Scientist: The target is a ferredoxin from Actinomycetes: MAEPERWRVAVDRGVCIGSGLCAGTAPERFRLDAARQSHPVEPETEPADTVLAAAESCPVEAITITTADSGEPVFPPEE

The starting design is a 67-residue minibinder: SESVEAMVARKRGIVRRFVDDYIRDNLAKAGSPGARARVYREAEEYARMLYAAIEVAAERVRRRRAR

Computed backbone of the complex, before any changes:
């Protein structure tokens, strides 16, 4: 099994303001629901620069990314 | 290790690019001076909201790092 570890993508509903920047940056990976909350299209995905860019674009940093099995932080980076 | 100031600047640049793209795309569809004025007004109001949100997020990060 030589596949890279997948990423788990989560959006904090208490923080998200429905800016739409994540969906504009990575439309195949994020969408806004009817309540104008961002949702990942799939909760786990292959590592991708576009997913990271979407998380980085969020003005309120509502998006977190961790490695799916080991739970290591991918975004935001550790201090 | 990005400084809070650099984070703010980066996010403001992203917001500005998205807002400018929105304006460009929607001006192309606007059929009257009133519709054009509305595009600018709504886009800039949205931009101001997002800039304010970035500052709130920046303050949260500053407080977290100060611990």
């Amino acid at each position: 099994m030589a596949e890279p570890e997948r990423w788990r993508v989560a959006v904090d509903r208490g923080v998200c303001i429905g800016s739409g920047l994540c969906a504009g940056t990575a439309p195949e990976r994020f969408r806004l629901d009817a309540a104008r909350q961002s949702h990942p299209v799939e909760p786990e995905t292959e590592p991708a620069d576009t997913v990271l860019a979407a998380a980085e674009s969020c003005p309120v940093e509502a998006i977190t990314i961790t490695t799916a099995d080991s739970g290591e932080p991918v975004f935001p980076p550790e201090e | 290790s990005e400084s809070v100031e650099a984070m703010v600047a980066r996010k403001r640049g992203i917001v500005r690019r998205f807002v400018d793209d929105y304006i460009r795309d929607n001006l192309a569809k606007a059929g009257s001076p009133g519709a054009r004025a509305r595009v600018y007004r709504e886009a800039e109001e949205y931009a101001r909201m997002l800039y304010a949100a970035i500052e709130v997020a920046a303050e949260r990060v500053r407080r977290r790092r100060a611990r």

What is the site like?

Colleague: The structures and the effects on binding are all computational judgments of a predicted interface, with nothing measured. Binder helix 1 packs Phe18 against target Leu21 and Gly24, and hydrogen-bonds to the target's backbone through Arg10 and Lys11. Helix 2 lays Tyr46 and Leu50 on target Ser19, covers target Pro59 and Val60, and pairs Arg64 and Arg65 with target Glu79.

Scientist: What happens with binder Phe18 to Asn plus Ala57 to Val?

Colleague: That mutant is predicted to be strongly deleterious. The ring lies on target Leu21 and Gly24, and the alanine on target Val60. A small polar amide probably replaces the ring poorly, but the mutant has no reliable placement, and either substitution could be responsible.

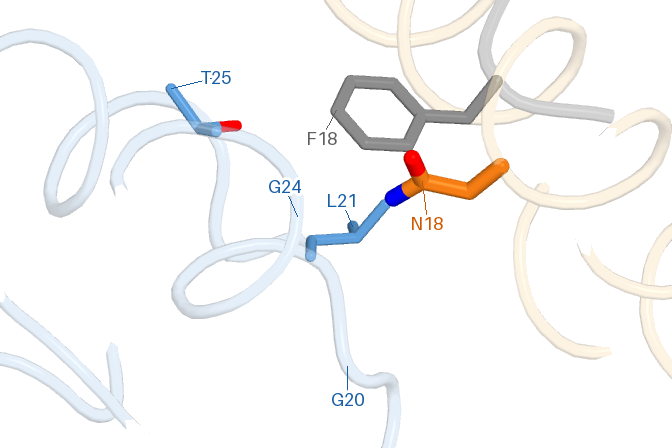
Binder Phe18 to Asn, with the old side chain gray, the new one orange, and target Gly20, Leu21, Gly24 and Thr25 blue. In every panel, a dashed line is a polar contact in that particular model; the text follows the consensus of the predictions, so the two can differ.

Scientist: And Arg10 to Ile alone?

Colleague: It is predicted to be deleterious. Arginine hydrogen-bonds to the backbone of target Glu56. The new contacts are uncertain, but a hydrocarbon side chain plausibly suits this acidic spot less than a long, positive one.

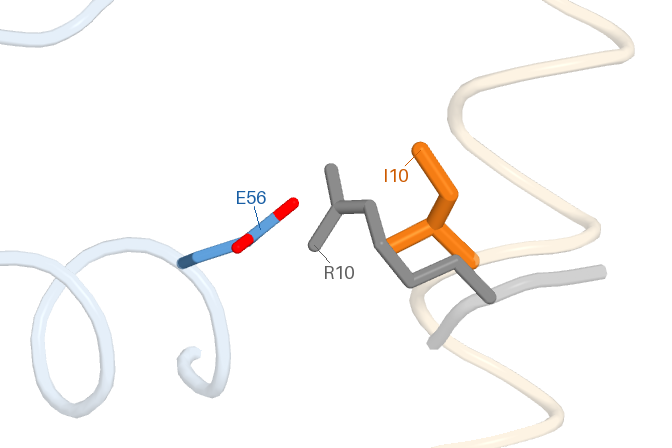
Binder Arg10 to Ile beside target Glu56.

Scientist: What about Arg10 to His with Val61 to His?

Colleague: The prediction is again deleterious, with no clear docking. Histidine is shorter than arginine and mostly uncharged, so it may serve target Glu56 poorly. Binder Val61, on helix 2, only grazes target Glu61, though its replacement may also matter.

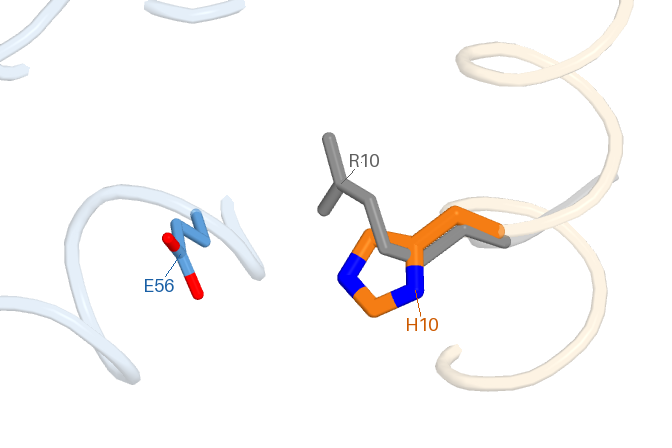
Binder Arg10 to His near target Glu56, laid onto the earlier design's pose.

Scientist: How does Lys11 to Leu with Ala57 to Asp fare?

Colleague: This pair is predicted to be highly deleterious. Lysine hydrogen-bonds to the backbone of target Glu56 and Cys58, rests against Pro59 and forms a salt bridge with Glu61. No dependable arrangement emerges, but leucine cannot supply those polar bonds, and aspartate would put a charge against the target's nonpolar Val60.

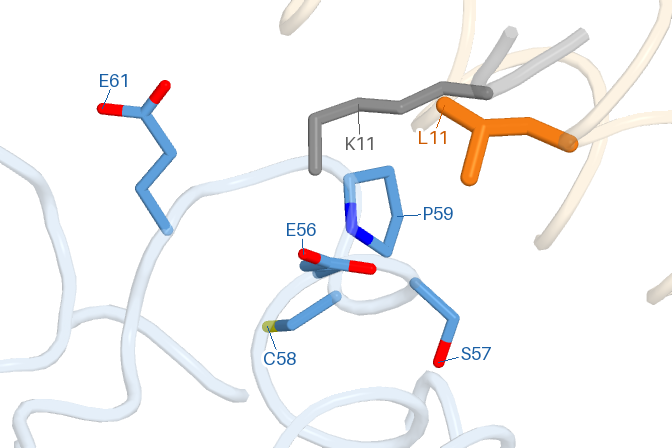
Binder Lys11 to Leu among target Glu56, Ser57, Cys58, Pro59 and Glu61.

Scientist: Take Phe18 to Tyr and Arg64 to Leu.

Colleague: Together they are predicted to be deleterious, and the pose is unresolved. Tyrosine adds a hydroxyl near target Leu21 and Gly24, while leucine cannot keep the salt bridge to target Glu79. Their effects cannot be separated.

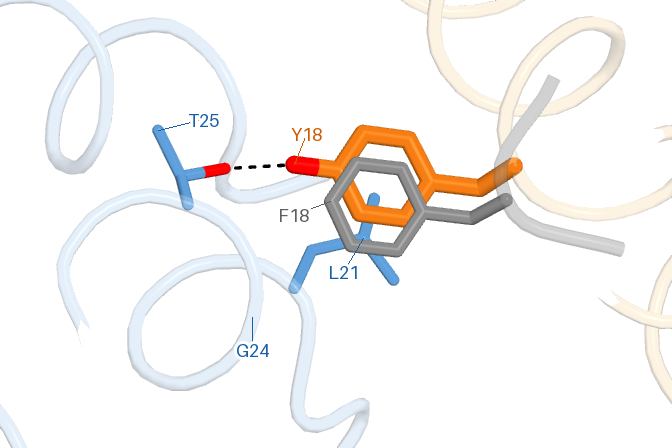
Binder Phe18 to Tyr by target Leu21, Gly24 and Thr25.

Scientist: What of Ala37 to Glu with Ala57 to Val?

Colleague: A deleterious effect is predicted. Ala37, on helix 2, has no stable target contact, so suspicion falls on the branched valine beside target Val60. With no trustworthy structure, that remains an inference.

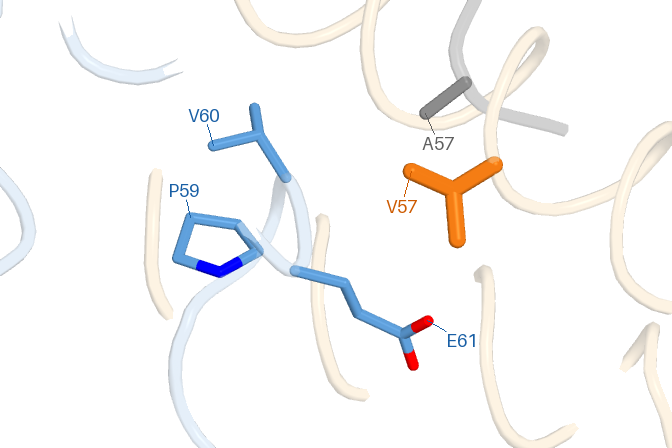
Binder Ala57 to Val near target Pro59, Val60 and Glu61.

Scientist: And Arg10 to Ala with Arg60 to Ile?

Colleague: The mutant is predicted to be severely deleterious. Arg10 hydrogen-bonds to the backbone of target Glu56, and Arg60, on helix 2, to that of target Val60. Neither new side chain can donate such a bond, which may explain why the binder finds no definite position.

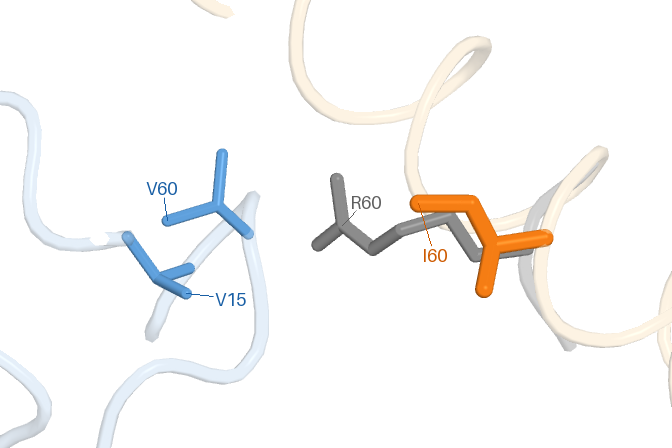
Binder Arg60 to Ile by target Val15 and Val60, overlaid on the earlier pose.

Scientist: What do Met7 to Asn and Arg60 to Phe do?

Colleague: They are predicted to be strongly deleterious, leaving the docking unclear. Met7, on helix 1, just brushes target Glu61. Losing arginine's bond to target Val60 seems the likelier cause, though it is not isolated.

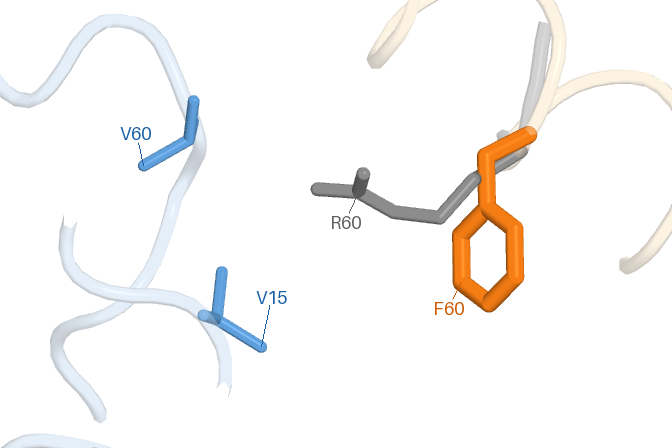
Binder Arg60 to Phe by target Val15 and Val60, placed on the earlier pose.

Scientist: How about Arg60 to Asp and Arg64 to Glu?

Colleague: Highly deleterious, by prediction. The arginines engage the target's Val60 backbone and Glu79. The new contacts are unknown, but carboxylates cannot play either role and are probably repelled by this acidic target.

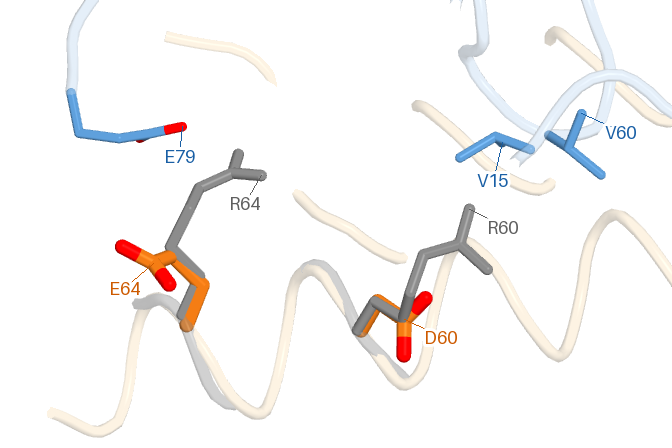
Binder Arg60 to Asp and Arg64 to Glu on the earlier pose, with target Val15, Val60 and Glu79.

Scientist: Consider Val15 to Met with Ile54 to Leu.

Colleague: That is predicted to be deleterious, without a settled pose. Binder Val15, on helix 1, lightly touches target Leu21, and Ile54 sits against target Pro59. Both positions stay hydrophobic, so shape may be the problem.

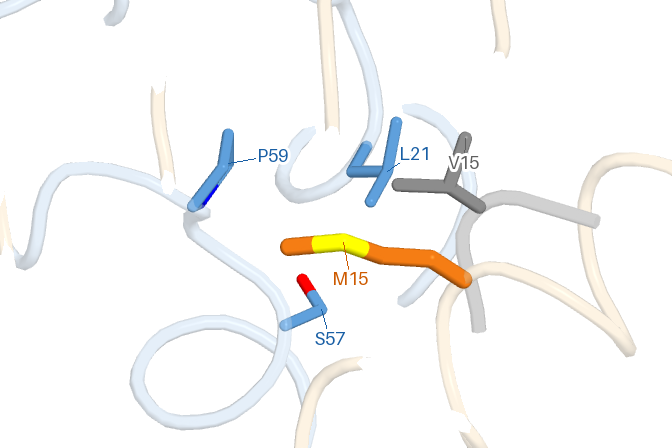
Binder Val15 to Met near target Leu21, Ser57 and Pro59.

Scientist: And Phe18 to Trp with Tyr46 to Met?

Colleague: This too is predicted to be deleterious. Tryptophan may be too bulky against target Leu21 and Gly24, and methionine lacks the hydroxyl for bonding to the backbone of target Ser19. The modelled complex is too uncertain to say which matters.

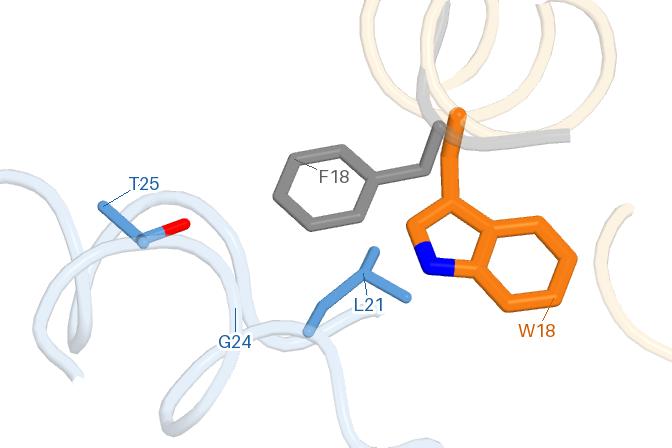
Binder Phe18 to Trp on the earlier pose, beside target Leu21, Gly24 and Thr25.

Scientist: What does Ala57 to Leu do?

Colleague: It is predicted to be beneficial, and replaces the starting design as the running best. Alanine meets only target Val60, whereas leucine packs against both Val60 and Glu61. The extra coverage apparently outweighs binder Lys11 losing its packing against target Pro59.

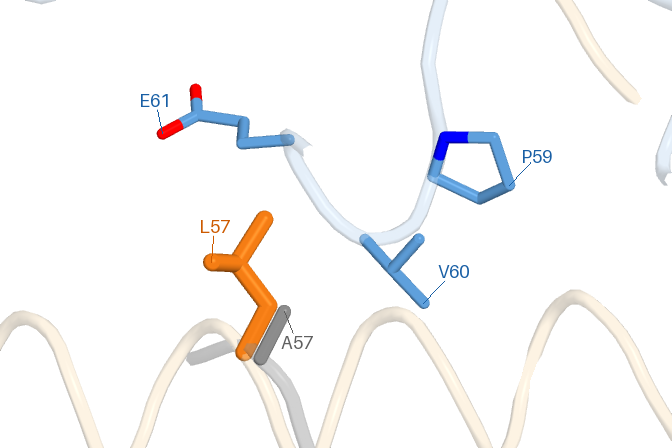
Binder Ala57 to Leu with target Pro59, Val60 and Glu61.

Scientist: On that background, what about Lys11 to Trp?

Colleague: The substitution is predicted to be severely deleterious, and no convincing pose remains. Lysine's slim, charged tip serves the target's Glu56 and Cys58 backbone and its Glu61 carboxylate at once, which a bulky, uncharged ring probably cannot imitate.

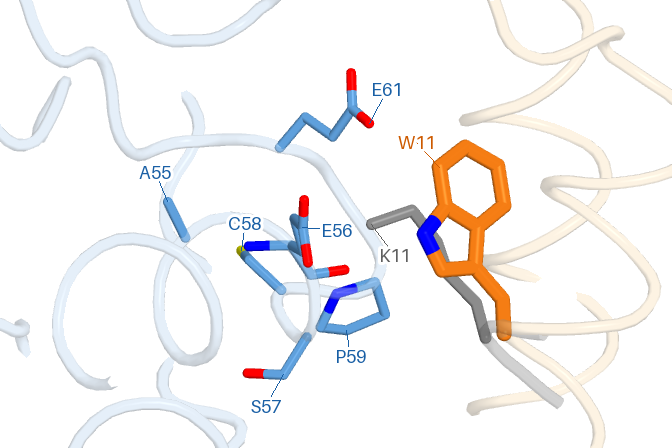
Binder Lys11 to Trp on the earlier pose, with target Ala55 through Pro59 and Glu61.

Scientist: And Leu57 to Val?

Colleague: A strongly deleterious effect is predicted. Valine's contacts are undetermined, but it may be too short to span target Val60 and Glu61 as leucine does. It also branches next to the backbone, which suits a helix less than either leucine or alanine.

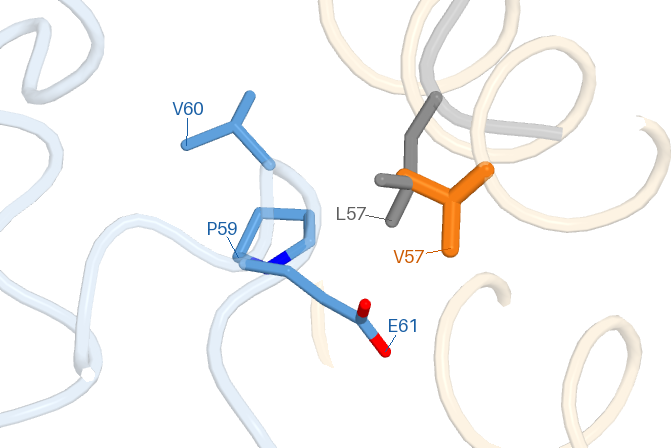
Binder Leu57 to Val beside target Pro59, Val60 and Glu61.

Scientist: What comes of Val39 to Ile with Ala53 to Gly?

Colleague: The pair is predicted to be beneficial, and both helix 2 substitutions join the running best. Position 39 has no steady target contact before or after. Ala53 skims target Ile17, Pro59 and Val60, and glycine skims just Pro59 and Val60. Binder Arg10 loses its backbone bond to target Glu56, and binder Ile14 its packing against target Leu21. These contacts do not explain the gain.

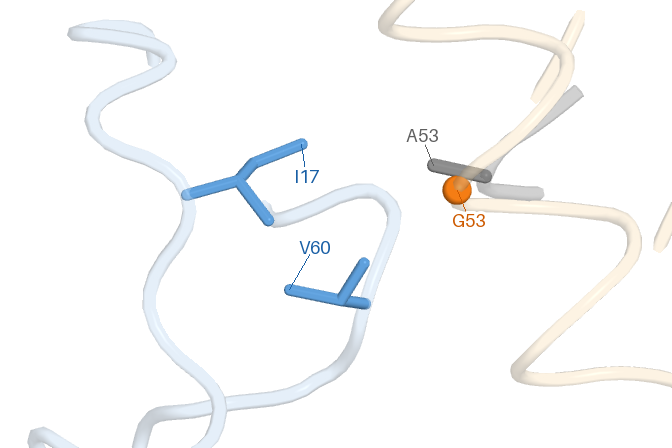
Binder Ala53 to Gly near target Ile17 and Val60.

Scientist: How does Ala9 to Lys with Leu57 to Val compare?

Colleague: It is predicted to be highly deleterious, with no secure placement. Ala9, on helix 1, makes no lasting target contact. Giving up leucine's packing against target Val60 and Glu61 is the likely cause, given how valine fares alone.

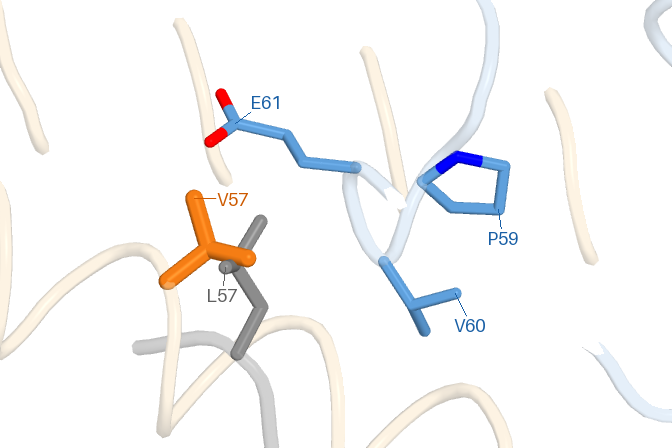
Binder Leu57 to Val with target Pro59, Val60 and Glu61.

Scientist: And Ala9 to Arg with Ala47 to Leu?

Colleague: This mutant is predicted to be beneficial and becomes the running best. Neither position 9 nor position 47, on helix 2, steadily touches the target before or after, but binder Val15 now packs against target Leu21. The effect may be indirect, and neither substitution can be credited alone.

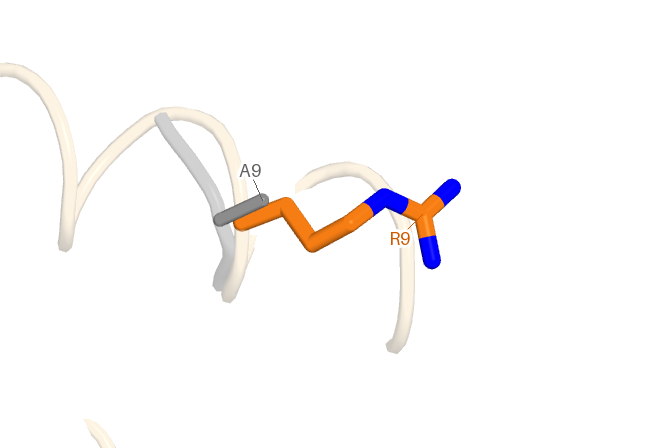
Binder Ala9 to Arg, with no target residue close enough to draw.

Scientist: Which design is best overall?

Colleague: That one, carrying Ala9 to Arg, Val39 to Ile, Ala47 to Leu, Ala53 to Gly and Ala57 to Leu. Its interface is confidently modelled and predicted to be far better than the starting one: SESVEAMVRRKRGIVRRFVDDYIRDNLAKAGSPGARARIYREAEEYLRMLYAGIEVLAERVRRRRAR

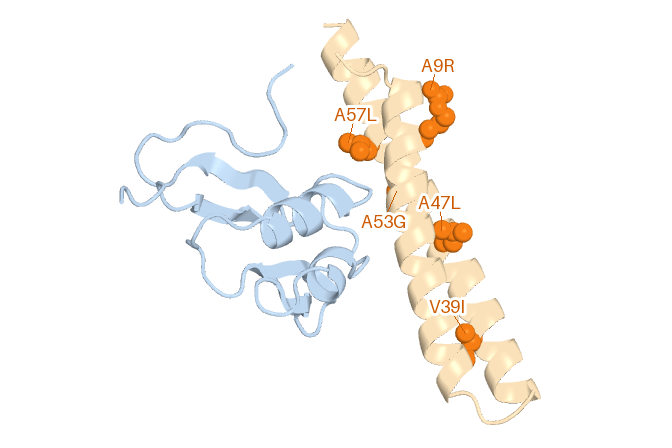
The final complex, with the target pale blue, the binder pale orange and side chains that differ from the start as orange spheres.

Scientist: So what does this target want from a binder?

Colleague: The predictions favor hydrophobic packing flanked by long, positive side chains. Binder Val15, Phe18, Tyr46, Met49 and Leu50 cover the patch formed by target Ser19, Leu21 and Gly24, with the tyrosine also bonding to backbone. Binder Ile14 meets target Glu56 and Ser57, and binder Ile54 meets target Pro59. At binder position 57, leucine is preferred, reaching target Val60 and Glu61.

Among the charged positions, binder Lys11 has the strongest support, tying the target's backbone to its Glu61. In the final model, binder Arg10 and Arg65 form salt bridges with target Glu56 and Glu79 respectively, and binder Arg60 bonds to the backbone of target Val60.

The predictions disfavor valine at binder position 57 and hydrophobic replacements for Arg10 or Lys11. On evidence from paired substitutions only, they also disfavor acidic residues facing the target and replacing Phe18 or Arg60.